# Shaping a minibinder against a DUF2946 family protein

The target is a DUF2946 family protein from Azonexaceae, possibly a single domain of it. Its site combines nonpolar strand and helix surfaces with surrounding loops, including the N-terminal segment.

Target sequence: MTVDLSAIAKWPNVPACHGWLSLDRRGTWRLQGERVTHRGLIEFINRQYGCDDSGCWFLQNGPQRVFVTLAYTPWVFRREAAAFVAHTGEPAGQIQAILIDEEGSILLASQLGIGLLDDRDLAHFLGECRNAQQQAVEERELCALMQGAPLGIYWQGLPLQPIKAADVAERYRFNPSP

Starting minibinder, 67 residues: PLTAVDYFLLGIYYVIEQDDDDDDDDSGSSWMRYGRRRLRAIVADGSNSSEIRYYARKALEYLERRQ

The predicted pose of the binder on its target:
Amino acid sequence: MTVDLSAIAKWPNVPACHGWLSLDRRGTWRLQGERVTHRGLIEFINRQYGCDDSGCWFLQNGPQRVFVTLAYTPWVFRREAAAFVAHTGEPAGQIQAILIDEEGSILLASQLGIGLLDDRDLAHFLGECRNAQQQAVEERELCALMQGAPLGIYWQGLPLQPIKAADVAERYRFNPSP
Amino acid sequence: PLTAVDYFLLGIYYVIEQDDDDDDDDSGSSWMRYGRRRLRAIVADGSNSSEIRYYARKALEYLERRQ
Repeated sequence: MTVDLSAIAKWPNVPACHGWLSLDRRGTWRLQGERVTHRGLIEFINRQYGCDDSGCWFLQNGPQRVFVTLAYTPWVFRREAAAFVAHTGEPAGQIQAILIDEEGSILLASQLGIGLLDDRDLAHFLGECRNAQQQAVEERELCALMQGAPLGIYWQGLPLQPIKAADVAERYRFNPSP
Repeated sequence: PLTAVDYFLLGIYYVIEQDDDDDDDDSGSSWMRYGRRRLRAIVADGSNSSEIRYYARKALEYLERRQ
């Protein structure tokens, strides 16, 4: 069966949709909390994902904006070889800053934008971190940094900077619940 | 009249219907069940245009084929 929705997609004054589409901490799209598993739909959402000047992220559904509730950040990154790739398949590009929140999550401020490192890559990422003596980082050092101690922990020469999770949205100018 | 959610669901069905992927989808999911109920209500509501009710009826036929 073929349904032609082109006439509907061109209706004026299509109301924006809120509270249905969400992005979880592993970069999975969810409708009313249930995972979207249809590949064509995922690819459509990934291609039409964007933000407005108010920092609200949305799926552009033809003339309609479908706002996304973010579990944390607008992007979720996975490690792929020597690079990071967003949940949409877009490359993160240059990593400009690295943040660690009070729960131990890593955030990458990248050329693409601010994103959460998927927890499946967290152990490998932390294993690549080095302290000021170029040695592997102990849990005690990491916890101290997360609480503001003035010690250096580095990933590929970039310092990990502590941040509170509650401050991320304001600092990076996005609205997680539009 | 169509709600924001109705427009969204119709758009989703268009994307899914146009895709040749035969892999299992979310046909038993709660949002698919909700969508079927909304489509029936849209068809039944005389305040909706005949064009909207036609497309809602077609989408409903598509979803019922997948049950």

The binder's first helix lies across target W20, L31 and L41. An aspartate-rich loop then passes target T37 and H38, while the second and third helices reach target E34 and W11, respectively.

Every structure and outcome here is computed, and none has been measured in a binding experiment. Each variant is built on and compared with the baseline, the best design so far, and its mutations are carried forward only where stated.

## The acidic loop

D25K reverses the charge of a binder loop residue that only grazes target T37. Predicted affinity is essentially unchanged. The lysine finds no lasting partner, which suggests that charge matters little here.

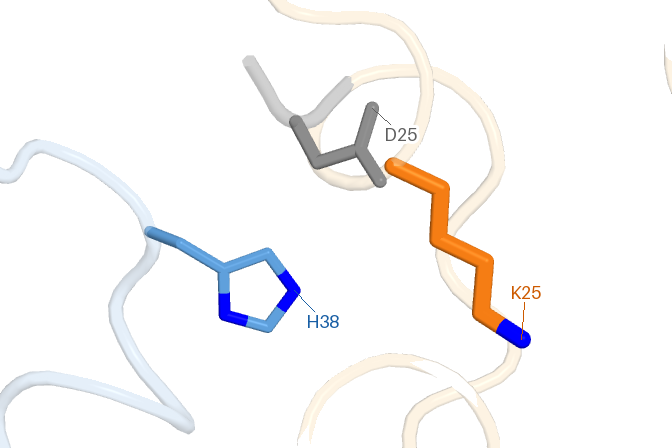
D25K near target H38, with the old binder overlaid on the new pose, the old side chain gray, the new one orange and target residues blue. In every panel, a dashed line is a polar contact in that particular model; the discussion ignores those that don't recur across predictions.

D26N alters an aspartate that hydrogen-bonds to target T37 and its backbone. The swap is predicted to be tolerated, without benefit. Asparagine keeps those bonds and reaches the backbone of target R35 and H38, while binder D24 gains a bond to T37. Extra hydrogen bonds may merely replace bonds to water.

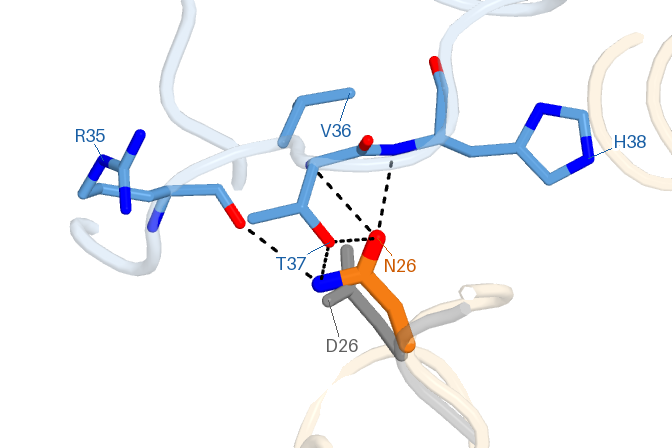
D26N beside target R35, V36, T37 and H38.

## The helical face and the target's N-terminal segment

Y14Q replaces a first-helix tyrosine that rests against target L5. The modelled interface improves, and this variant becomes the baseline. Glutamine only brushes target D4, L5, A7 and I8, but contacts appear elsewhere: binder L9 with target W20, binder Q18 with the target D4 backbone, and binder D19 with target M1. Removing the ring may let the helix settle more closely.

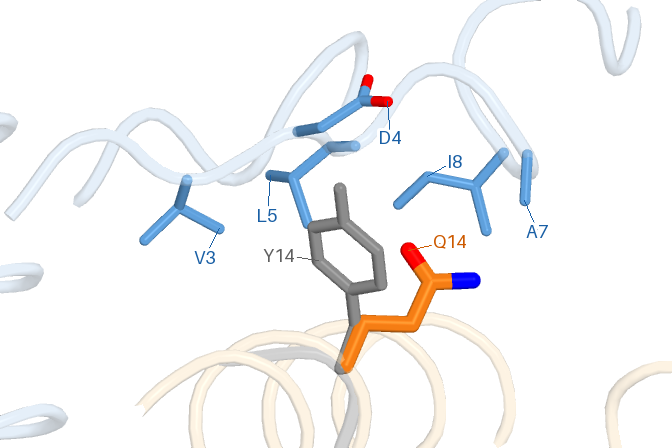
Y14Q among target V3, D4, L5, A7 and I8.

F8Y adds a hydroxyl to a first-helix ring that nestles among target C17, W20, L31, L59 and V66. Predicted affinity falls sharply, and the binder can no longer be placed reliably. This largely nonpolar pocket probably lacks either room or a hydrogen-bond partner for the hydroxyl.

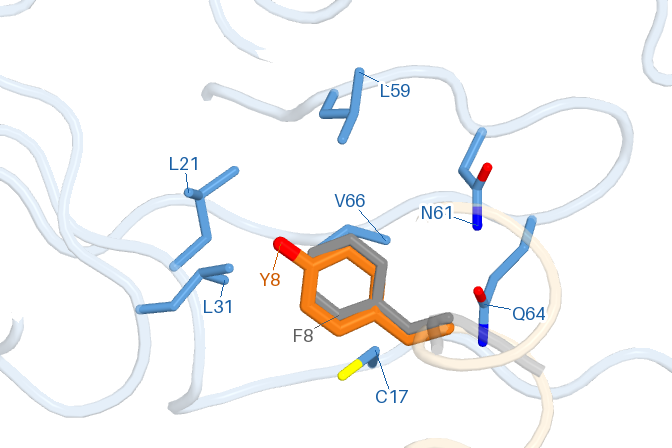
F8Y with target residues including C17, L31, L59 and V66.

In the third helix, Y55Q exchanges a tyrosine lying against target A7. The variant is superior by the score, so the mutation stays. Glutamine makes only marginal contact with A7, and the contacts offer no clear explanation for the gain.

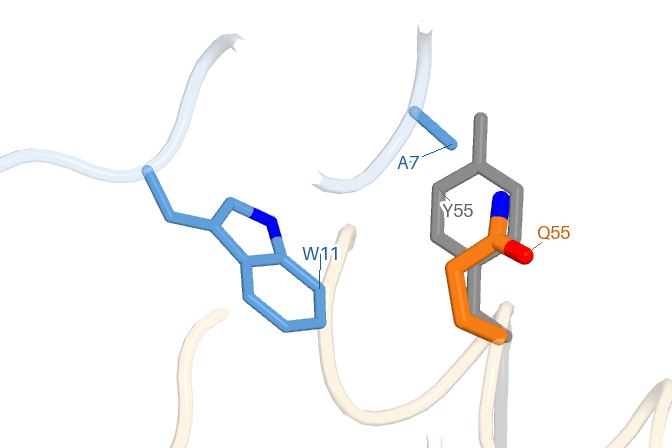
Y55Q near target A7 and W11.

Q18R changes a first-helix glutamine that touches target D4 and hydrogen-bonds to its backbone. The modelled interface deteriorates. Arginine lies against target L5 instead, while binder V15 loses target V3 and binder D19 loses target M1. The longer side chain may displace the target's N-terminal segment.

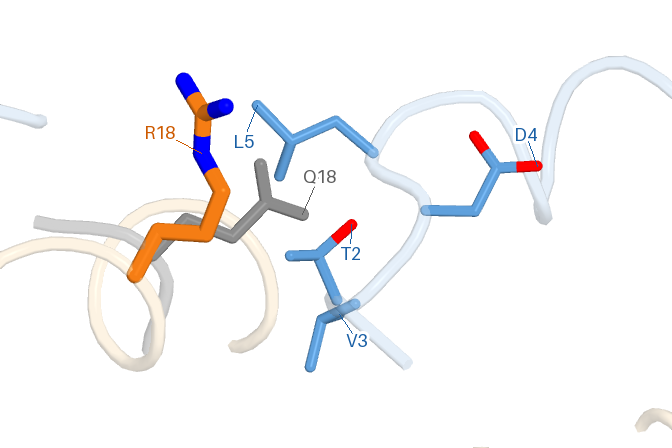
Q18R alongside target T2, V3, D4 and L5.

Q18E+D19F changes that same glutamine and the adjacent loop aspartate, which contacts target M1 and H38 and bonds to the G40 backbone. Predicted affinity holds about level. Glutamate has no persistent contact, while phenylalanine sits against target M1 and G40. Nonpolar packing may offset the lost hydrogen bonds, although the two effects cannot be separated.

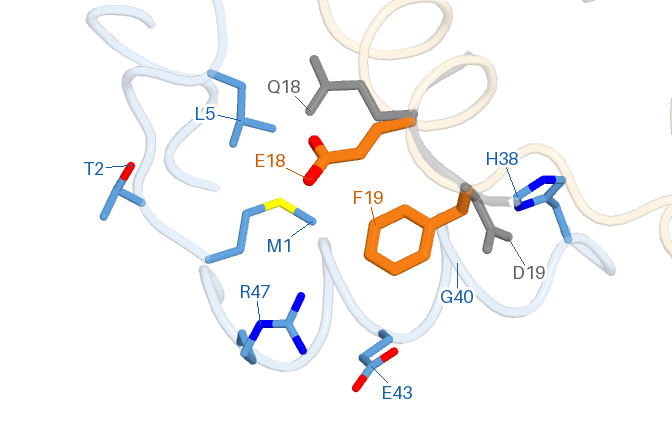
Q18E+D19F with target residues including M1, T2, H38 and G40.

## The loop facing target T37 and H38

S27Y puts an aromatic ring at a binder loop position with no consistent target partner. The change is predicted to be advantageous and joins the baseline. Tyrosine also stays clear of the target, and binder D24 loses its contact with target H38, so direct contacts do not account for the result.

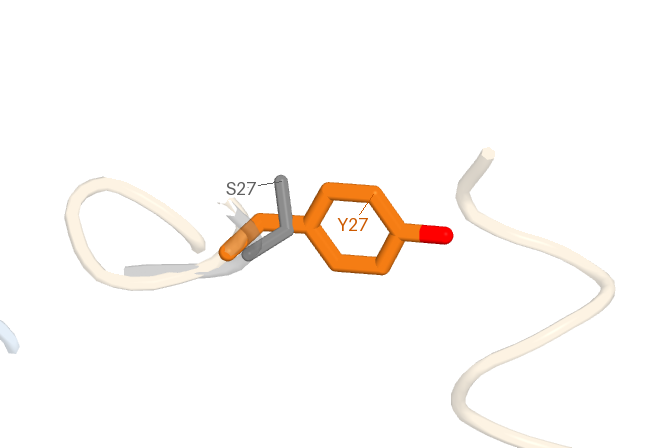
S27Y, with no target residue close enough to be drawn.

Q14V+D26Y replaces binder Q14, now touching target L5 and I8, and binder D26, which lies against target V36 and T37 and hydrogen-bonds to T37 and the H38 backbone. This variant is inferior by the score. Valine only skims the N-terminal segment, and tyrosine meets H38 without the aspartate's bonds. Either loss could be responsible.

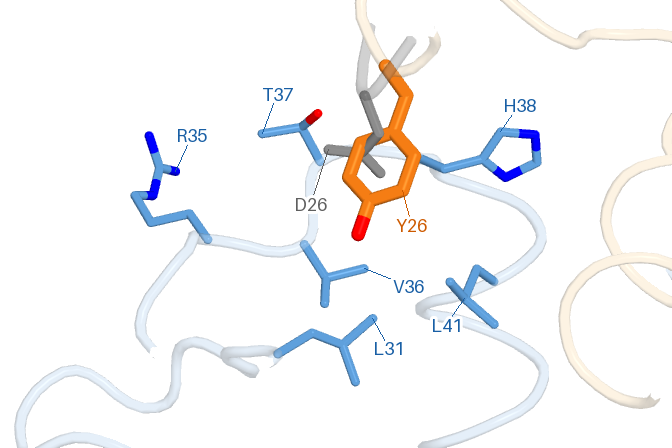
D26Y amid target L31, V36, T37, H38 and L41.

D26Q+S29R changes the same aspartate and a loop serine that lightly touches target E34. The modelled interface deteriorates severely. Glutamine bonds to target T37 and touches H38 but no longer grips their backbone, and arginine leans on E34. Binder Q18 also loses its packing with target D4, and binder W31 its backbone bond to E34. Lost loop anchoring is a plausible cause, though the arginine may contribute.

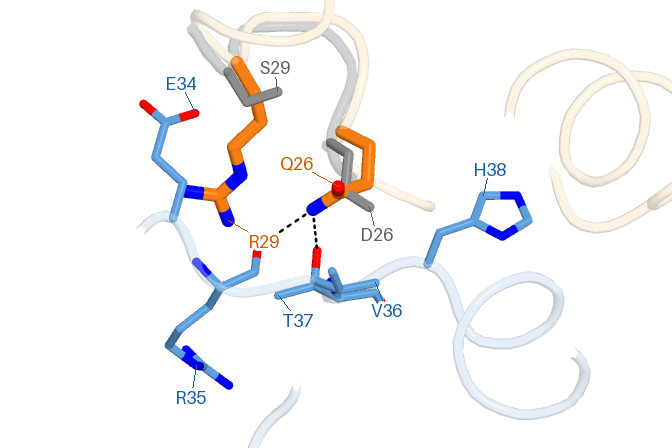
D26Q+S29R along the target stretch from E34 to H38.

D19N+D20P removes two loop charges: binder D19 contacts target M1, H38 and G40, whereas D20 has no regular partner. Predicted affinity rises, and both mutations are kept. Asparagine retains M1, bonds to the target T2 backbone and uses its own backbone to bond to H38, which proline just brushes. Binder D21 now engages target H38 and R39, although binder S30 and W31 lose some contact with target E34. Proline may stiffen the loop in a useful shape, but neither mutation is tested alone.

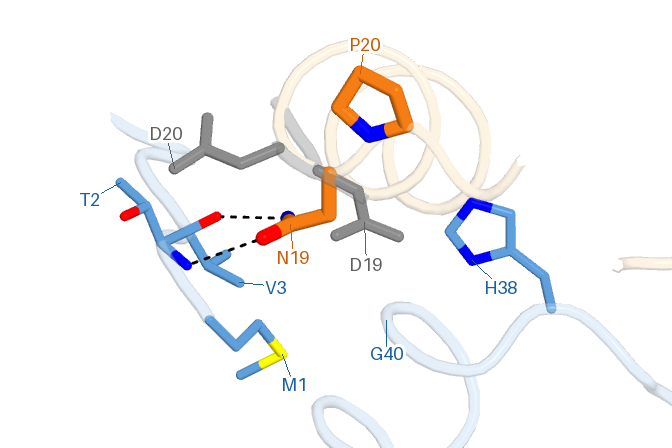
D19N+D20P near target M1, T2, V3, H38 and G40.

D24N+D26F+W31F spans the loop and second helix. Binder D24 touches target H38, binder D26 hydrogen-bonds to target T37 and H38, and binder W31 covers target W20 and L31, with a backbone bond to E34. The modelled interface improves, and all three enter the baseline.

Binder N24 now bonds to target T37 and its backbone. Binder F26 keeps a backbone bond to T37 and lays its ring against target L31, H38 and L41, while binder F31 retains W20 and L31. Binder Y27 gains target H38; losses include the salt bridge from binder D23 to target R39. Plausibly, N24 takes over the polar anchoring, freeing position 26 to cover nonpolar surface.

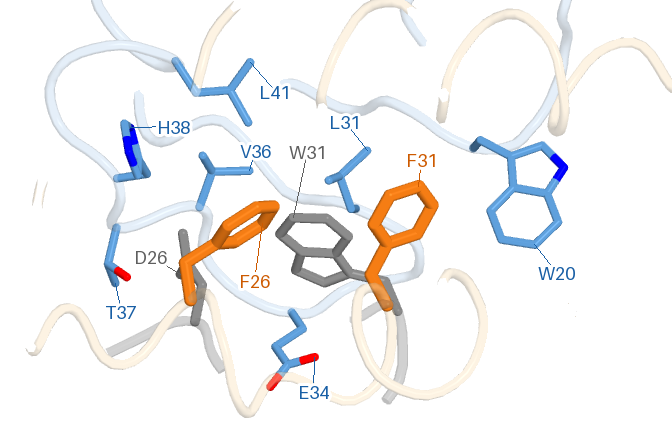
D26F and W31F with target residues including W20, L31, T37, H38 and L41.

## The ends of the first helix

Q18Y places a ring where binder Q18 bonds to the target D4 backbone. The mutation is predicted to be damaging. Tyrosine makes only glancing contact with target T2, V3 and D4. Binder N19 gains target G40, but binder F26 loses its bond to target T37. As with arginine, a bulky residue seems to give up the D4 bond without adequate compensation.

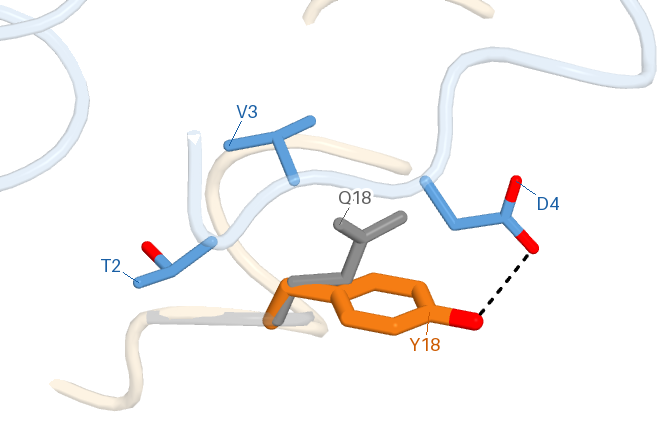
Q18Y next to target T2, V3 and D4.

A4V enlarges a binder alanine that fits against target P15 and C17 and bonds through its backbone to target Q64. Predicted affinity falls. Valine keeps the same partners, and the binder loop even gains contacts with target V36 and R39, so lost contacts are not the explanation. A branched side chain may crowd this spot or suit the helix less well.

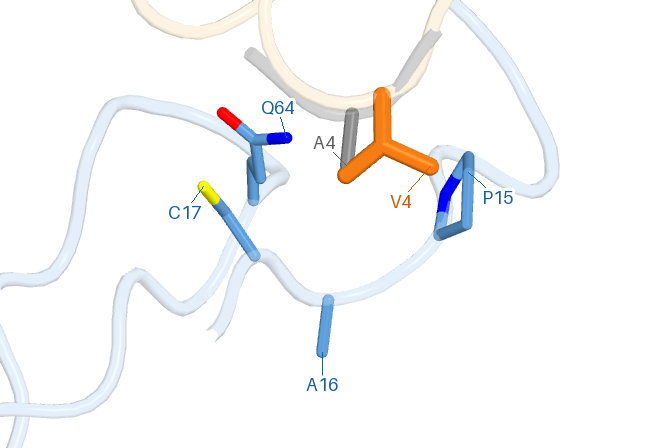
A4V beside target P15, A16, C17 and Q64.

## The flanks at target E34, W11 and W20

S29H+I52Y changes the serine that grazes target E34 and a third-helix isoleucine resting on target W11. By the score, the pair is inferior to the baseline. Histidine touches target L31 and bonds to E34, as binder S30 now does too, while tyrosine keeps W11. However, binder N24 loses its hold on target T37, suggesting that the new bonds come at the cost of a more useful anchor.

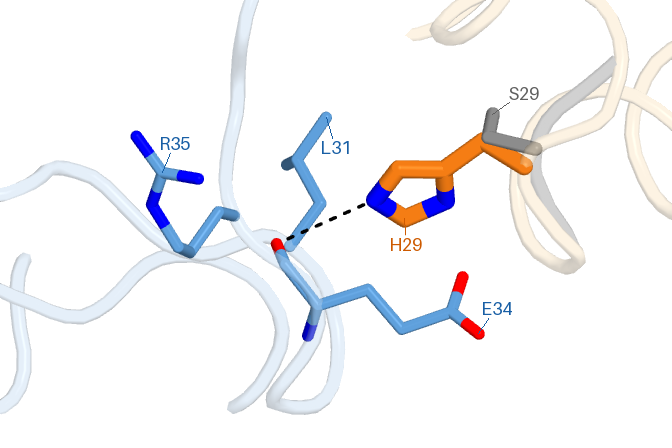
S29H near target L31, E34 and R35.

Y34M replaces a second-helix tyrosine lying on target W20. Predicted affinity scarcely moves, and the baseline keeps tyrosine. Methionine touches the same tryptophan, so a flexible nonpolar side chain seems to serve about as well as a ring.

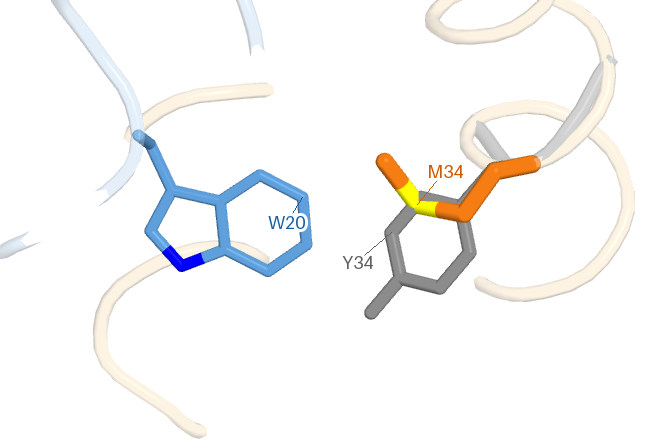
Y34M against target W20.

## What the target wants

The best design carries Y14Q+D19N+D20P+D24N+D26F+S27Y+W31F+Y55Q. It is far superior to the start by the score, and its interface is predicted with confidence.

Final sequence: PLTAVDYFLLGIYQVIEQNPDDDNDFYGSSFMRYGRRRLRAIVADGSNSSEIRYQARKALEYLERRQ

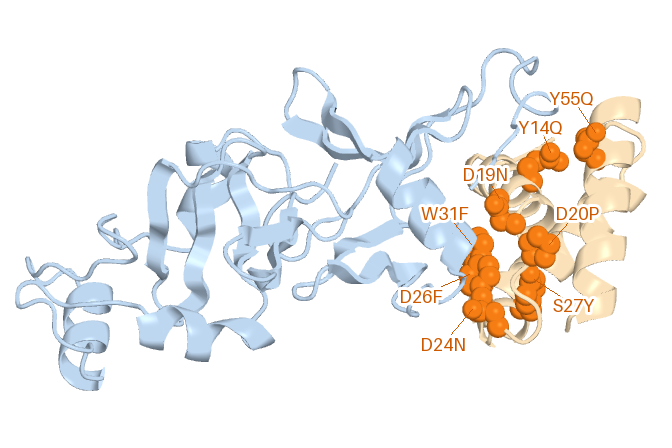
The final complex, with the target pale blue, the binder pale orange and side chains that differ from the start as orange spheres.

The predictions favor a nonpolar first-helix face, with a small alanine at binder position 4 and phenylalanine at 8, in the pocket formed by target C17, L31, L59 and V66. Binder V5, Y7, I12, V15 and I16 extend this face, though none is varied. Near the target's N-terminal segment, glutamine is preferred to tyrosine at binder positions 14, 18 and 55.

In the loop, the predictions favor N19 with P20, and a short polar side chain bonded to target T37 and its backbone. Aspartate or asparagine at binder position 26 can supply it, but the best arrangement combines N24 with F26 and F31, whose rings cover target L31. Binder position 34 accepts tyrosine or methionine against target W20.

The changes to avoid, according to the models, are a hydroxyl on binder F8, valine at 4, bulky residues at 18, and loop mutations that release the target T37 backbone without a replacement anchor. Larger residues at binder position 29 are also suspect, although they appear only alongside other mutations.